The target was an ABM domain-containing protein from Mycoplasmatota.

Target sequence: MYVTTRVLKMEKGHKDSFITRFNQPFVLQSFDGFVKREVLIDERNKSYDLYRISVYFESRQAYINWEGSETHKAMHQNPNGHKKEMPGLIEASRETFHELVTLYKNE

Starting nanobody, numbered sequentially along the chain: QVQLQESGGGLVQAGGSLRLSCAASGSIERINAMGWYRQAPGKQRELVAHSLIGGATVYADSVKGRFTISRDNAKNTVYLQMNSLKPEDTAVYYCNAIIKDTSGKSGEYWGQGTQVTVSS

Co-folded model of the target and the binder:
Amino acid sequence: MYVTTRVLKMEKGHKDSFITRFNQPFVLQSFDGFVKREVLIDERNKSYDLYRISVYFESRQAYINWEGSETHKAMHQNPNGHKKEMPGLIEASRETFHELVTLYKNE
Amino acid sequence: QVQLQESGGGLVQAGGSLRLSCAASGSIERINAMGWYRQAPGKQRELVAHSLIGGATVYADSVKGRFTISRDNAKNTVYLQMNSLKPEDTAVYYCNAIIKDTSGKSGEYWGQGTQVTVSS
């Protein structure tokens, strides 16, 4: 499994908007090789919240097909041709991993 | 080879209605999703409505309650019923589909677009 993660450092107070936004159906779900999207939050810091938004693909090729799509490009542009700013965003980064091992609950 | 063909665009007065159609043809194994994007002059292409795998639908906030997407899977066709049209709906409307072809290749396809013009 191929996993791409955006790590977002956000001002406090955006948790409910993330829940609402990331519970919506979206077009990526219809691309072959999409497995799941997972959003994790760490609220322990007093000044910000840290989010990990991970998208799981069956293969690296499935990820490349999505990333290169016109649909994906349209989602990252604003009406003036610049990337849309996310309100409250302090810092963003990306991580990419292959799944090595998964241990499931036996019961 | 997969092709998408839009129809149904045109000129209409504000408050009016139009129905867009898009038919997919060619070497199709399955259609995962079909939908509509639009682009007004000087703006980026934006999602209008999409009929996704599993039956879920997505609408842009600006069209919710006025536009309805539907599919006829037997005809490989998606429709967009556009009611209560406003001048700001003026754009080229593009059909978009996510299709697995008979060679096993899966990907995104676009139509050539159909003009919708809403006069005040």

All structures and changes in binding were computed, and none was checked by experiment.

## Design 1: position 50

With histidine 50 changed to phenylalanine in CDR2, the binder's predicted affinity fell far below that of the starting template. His50 had rested against the target's Val27, whereas the variant could not be placed reliably. A larger ring with no hydrogen-bonding groups may have suited this spot poorly.

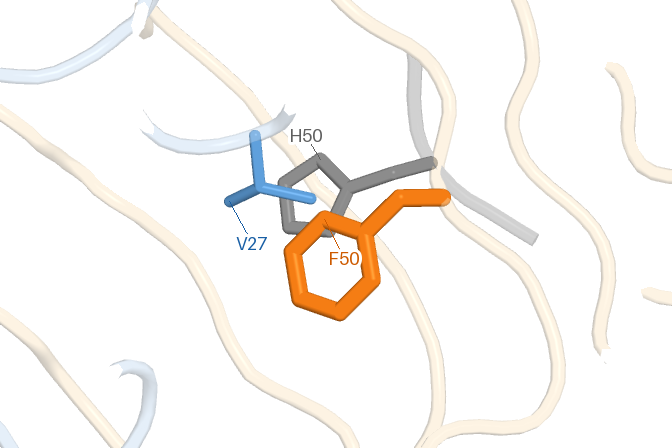
Histidine 50 to phenylalanine near target Val27, with the old side chain gray, the new one orange and target residues blue. These views use one predicted model apiece and draw its polar contacts as dashes; the text counts only contacts that most of the models share.

## Design 2: position 53

When the binder took on isoleucine 53 to serine in CDR2, its predicted engagement was roughly preserved. The backbone hydrogen bond to the target's Ser30 remained, and a further hydrogen bond replaced the isoleucine's packing against that residue. The exchange appeared even, and the template kept Ile53.

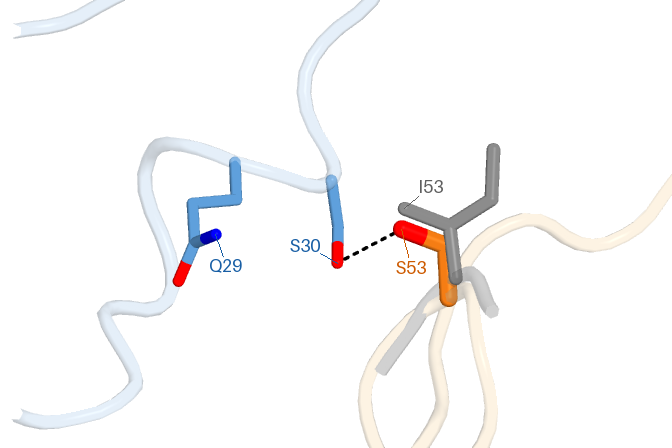
Isoleucine 53 to serine near target Gln29 and Ser30.

## Design 3: position 33

The edit alanine 33 to glycine in CDR1 was predicted to help binding. Both residues only grazed the target's Ser30, so the contacts did not explain the gain, although glycine may have eased the local backbone fit. This design became the template.

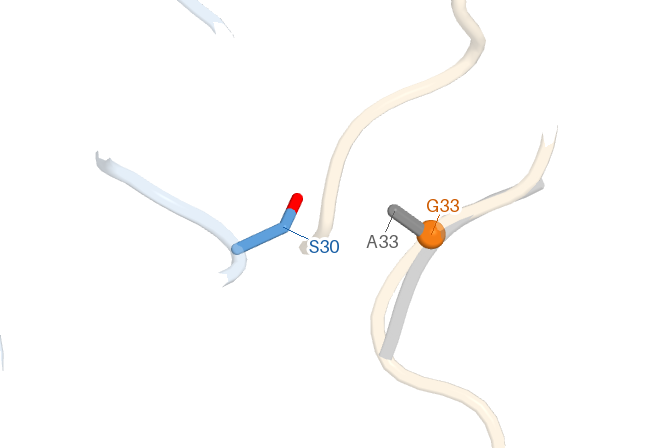
Alanine 33 to glycine near target Ser30.

## Design 4: position 108

For glutamate 108 to lysine in CDR3, predicted binding was far lower, and no dependable complex emerged. Glu108 had lain against the target's Ser69 and hydrogen-bonded to the backbone of Glu70 and Thr71 and to the Thr71 side chain. These target residues begin a helix, where exposed backbone NH groups generally favor a negative charge. Lysine reversed the charge and could not accept such bonds.

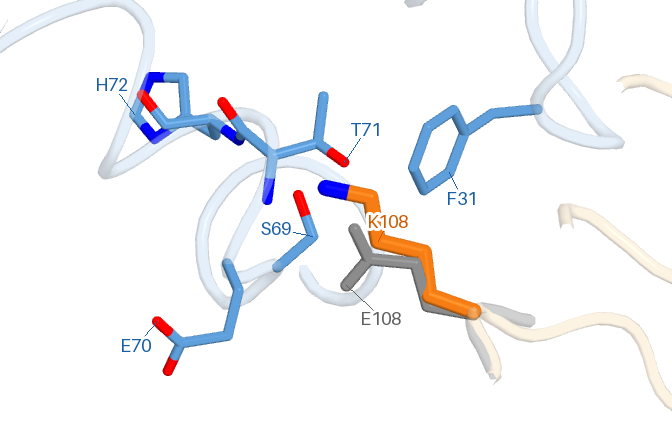
Glutamate 108 to lysine, laid onto the template's pose, near target Phe31 and Ser69 to His72.

## Design 5: position 32

Changing asparagine 32 to aspartate in CDR1 lowered the predicted affinity. The new residue still contacted the target's Ser30, but the hydrogen bond to the target's Asp32 disappeared, as did the one from binder Ser106. The edit had replaced a hydrogen-bond donor with a negative charge that probably repelled the target's aspartate.

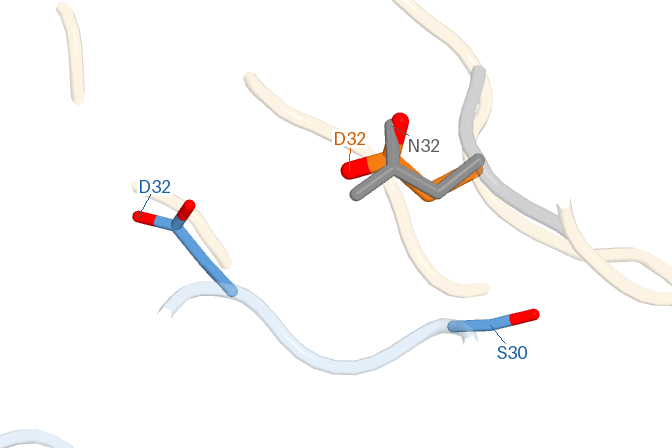
Asparagine 32 to aspartate near target Ser30 and Asp32.

## Design 6: positions 30 and 33

When the binder took on arginine 30 to glutamate and glycine 33 to arginine, both in CDR1, its predicted engagement was severely impaired. No reliable pose was found. The first edit put a like charge where a salt bridge to the target's Asp32 had been, and the second added bulk beside the target's Ser30. Either could have been responsible.

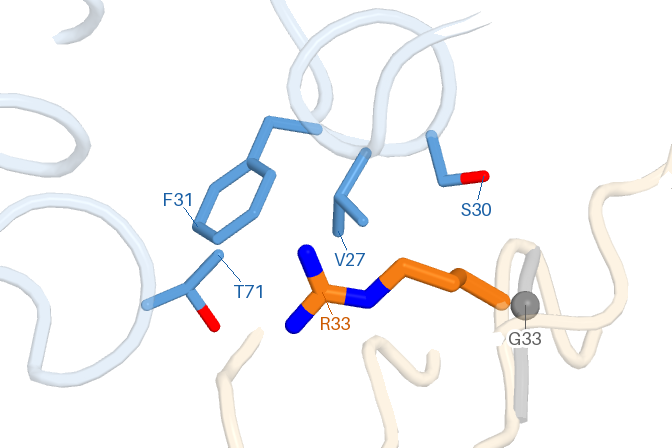
Glycine 33 to arginine, laid onto the template's pose, near target Val27, Ser30, Phe31 and Thr71.

## Design 7: positions 96 and 108

Two CDR3 edits, asparagine 96 to methionine and glutamate 108 to aspartate, were together predicted to help binding. The shorter Asp108 kept the hydrogen bonds to the target's Glu70 and Thr71 and added packing against Phe31. Met96 brushed the target's Val27 as well as Thr71, which Asn96 had also grazed.

CDR2 contacts shifted too: His50 gained a hydrogen bond to the target's Ser30, Val58 reached Phe26, and Leu52 traded Pro25, Phe26 and Val27 for Gln29. Neither edit could be credited alone, and both entered the template.

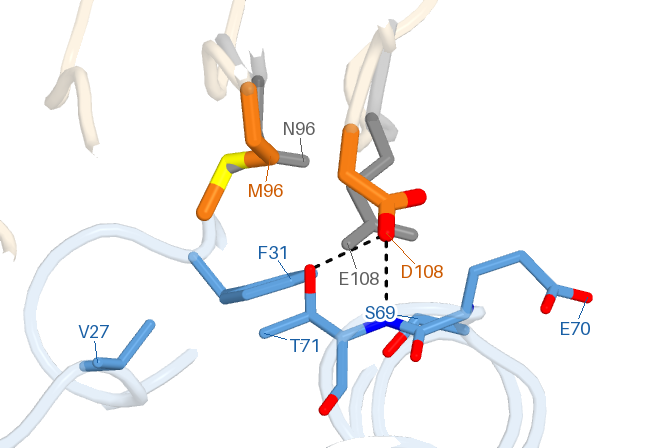
Glutamate 108 to aspartate and asparagine 96 to methionine near target Val27, Phe31 and Ser69 to Thr71.

## Design 8: position 98

For isoleucine 98 to threonine in CDR3, predicted binding was lower. Ile98 had touched the target's Ser30 and Phe31, but the smaller, more polar threonine reached only Ser30. Binder Asp108 also lost Phe31 and its bond to the Glu70 backbone, and binder Asn32 lost its bond to the target's Asp32. The hydrophobic contact thus seemed to steady neighboring interactions.

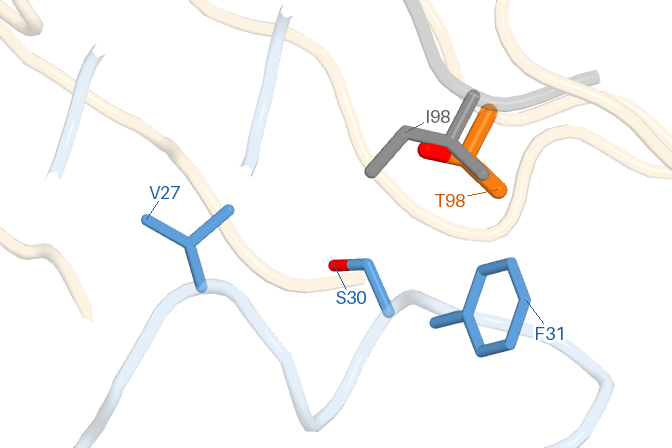
Isoleucine 98 to threonine near target Val27, Ser30 and Phe31.

## Design 9: position 108

The aspartate 108 to asparagine variant's predicted affinity sank below the template's. Asn108 stayed against the target's Phe31 but lost Ser69 and the hydrogen bonds to Glu70 and Thr71. Binder Tyr37 replaced Trp110 against Thr71, while binder Arg30 and Asn32 lost their bonds to the target's Asp32. Because the two side chains are similar in size, the result pointed to the importance of the charge.

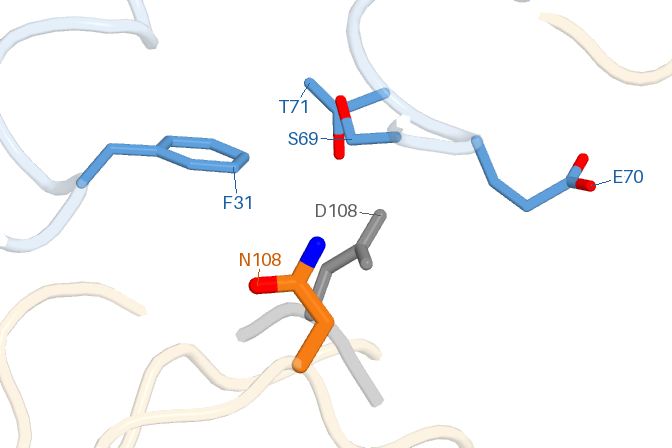
Aspartate 108 to asparagine near target Phe31 and Ser69 to Thr71.

## Design 10: position 106

With serine 106 changed to tyrosine in CDR3, the binder's modelled engagement was impaired. Ser106 had hydrogen-bonded to the side chain of the target's Asp32, whereas tyrosine bonded to its backbone. Binder Asp108 also shifted its packing from the target's Phe31 to Glu70. A compact hydroxyl side chain apparently served the aspartate better.

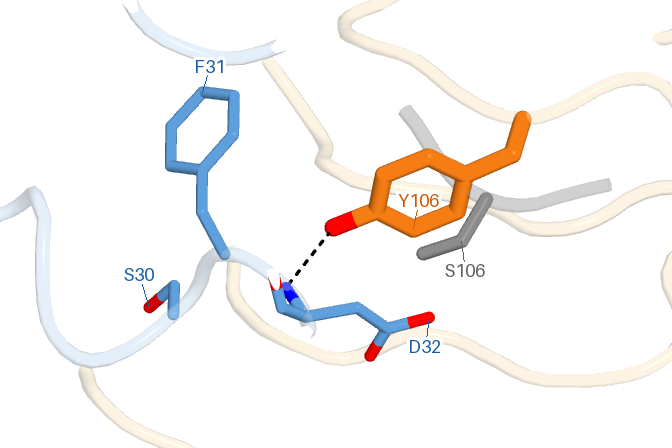
Serine 106 to tyrosine near target Ser30, Phe31 and Asp32.

## Design 11: position 108

The edit aspartate 108 to glutamine was predicted to hurt binding. Gln108 retained contact with the target's Phe31 and bonds to the Glu70 backbone and Thr71 side chain, but lost Ser69 and the bond to the Thr71 backbone. A new hydrogen bond from binder Tyr37 to Thr71 did not compensate. Again, a neutral amide seemed an incomplete substitute for a carboxylate.

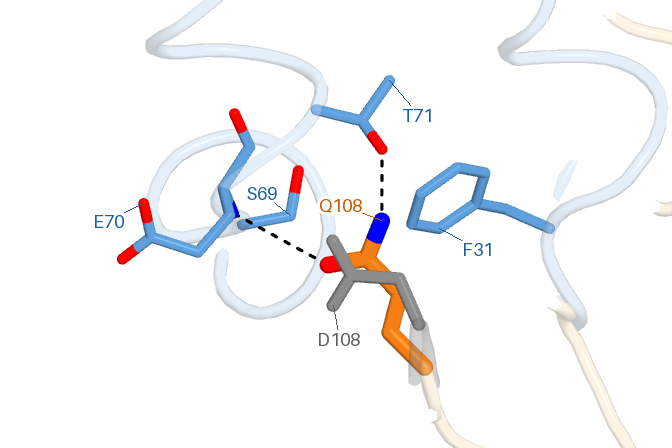
Aspartate 108 to glutamine near target Phe31 and Ser69 to Thr71.

## Design 12: position 108

For aspartate 108 to isoleucine, predicted binding was far lower. Ile108 touched only the target's Phe31, and its side chain could form no hydrogen bonds with Glu70 or Thr71. The loss exceeded those with the amides, suggesting that this site needed polarity and worked best with a negative charge.

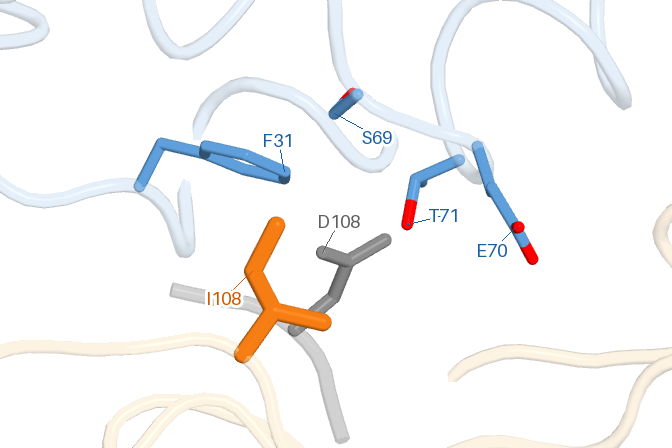
Aspartate 108 to isoleucine near target Phe31 and Ser69 to Thr71.

## Design 13: position 96

Changing methionine 96 to serine raised the predicted affinity. Met96 had skimmed the target's Val27 and Thr71, and serine skimmed only Thr71, while framework Leu47 gained contact with the target's Met75. The smaller residue may have let the surfaces settle together, and methionine was evidently not needed here. Ser96 was carried into the template.

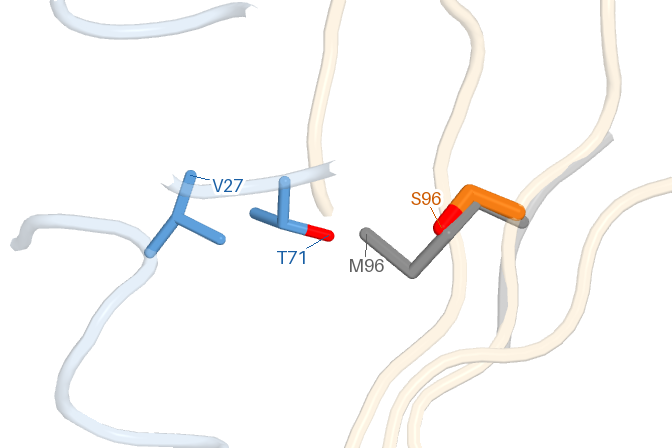
Methionine 96 to serine near target Val27 and Thr71.

## Design 14: position 56

When the binder took on alanine 56 to tyrosine in CDR2, its predicted engagement weakened. Both residues lay against the target's Pro25. Binder Leu52 regained the target's Pro25, Phe26 and Val27, but Leu47 lost Val27 and Met75, and His50 lost its hydrogen bond to Ser30. The large ring may have nudged the binder into a less favorable position.

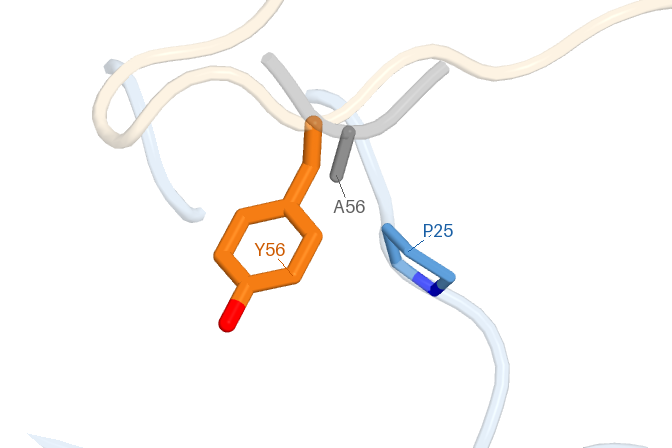
Alanine 56 to tyrosine near target Pro25.

## Design 15: positions 50 and 100

Histidine 50 to aspartate in CDR2 and lysine 100 to leucine in CDR3 were together predicted to hurt binding severely, leaving no credible pose. His50 had contacted the target's Val27 and Ser30, and aspartate would have put a charge beside the nonpolar valine. Lys100 had only grazed the target's Asp32, but its positive charge may have been useful there. The two effects could not be separated.

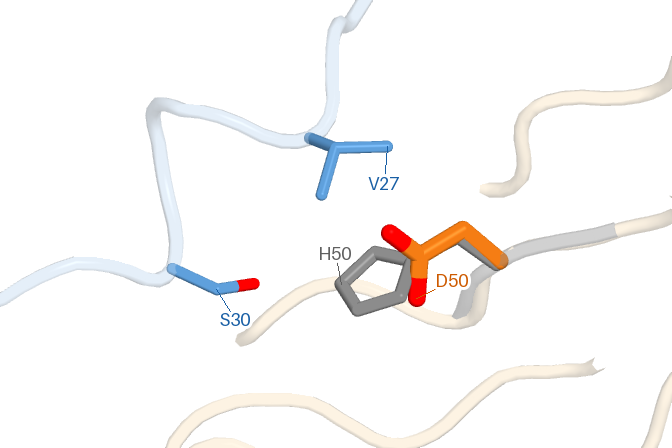
Histidine 50 to aspartate, laid onto the template's pose, near target Val27 and Ser30.

## Design 16: position 106

For serine 106 to glycine, predicted binding was lower. Serine's hydrogen bond and packing with the target's Asp32 were lost, and glycine made no lasting contact. Together with the tyrosine result, this suggested a preference for a small hydrogen-bond donor.

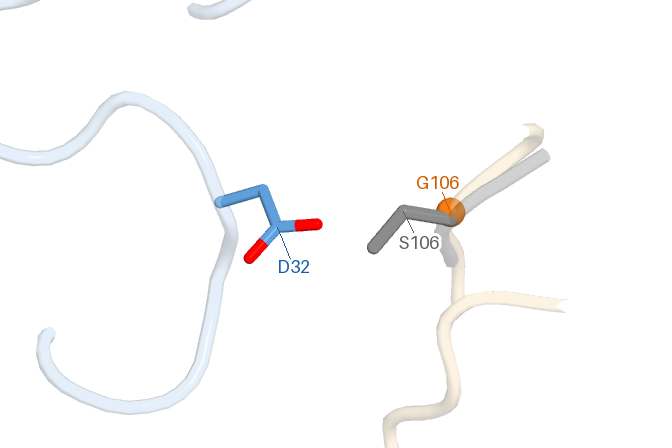
Serine 106 to glycine near target Asp32.

## What the predictions favored

The best binder was design 13, which differed from the start by alanine 33 to glycine, asparagine 96 to serine and glutamate 108 to aspartate. Its predicted binding was far better than the starting nanobody's, and its modelled interface was moderately confident.

Final sequence: QVQLQESGGGLVQAGGSLRLSCAASGSIERINGMGWYRQAPGKQRELVAHSLIGGATVYADSVKGRFTISRDNAKNTVYLQMNSLKPEDTAVYYCSAIIKDTSGKSGDYWGQGTQVTVSS

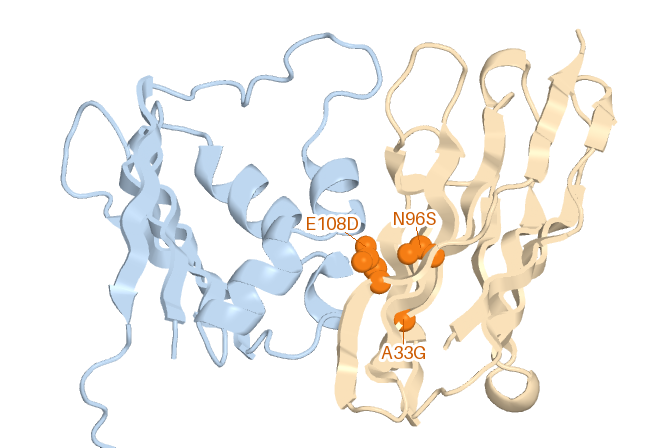
The final complex, with the target pale blue, the binder pale orange and the side chains that differ from the start as orange spheres.

The predictions favored a carboxylate at binder position 108, facing the target's helix at Glu70 and Thr71. The target's Asp32 was best met by a positive charge and hydrogen-bond donors, supplied by binder Arg30, Asn32 and Ser106. The target's Phe31 favored hydrophobic packing from binder Ile98, and its Val27 and Ser30 were well matched by binder His50. Small residues were preferred at binder positions 33, 56 and 96, while position 53 accepted isoleucine or serine.

The predictions argued against neutral or positive residues at binder position 108, acidic residues facing the target's Asp32, phenylalanine at 50, threonine at 98, glycine at 106, and tyrosine at 56 or 106.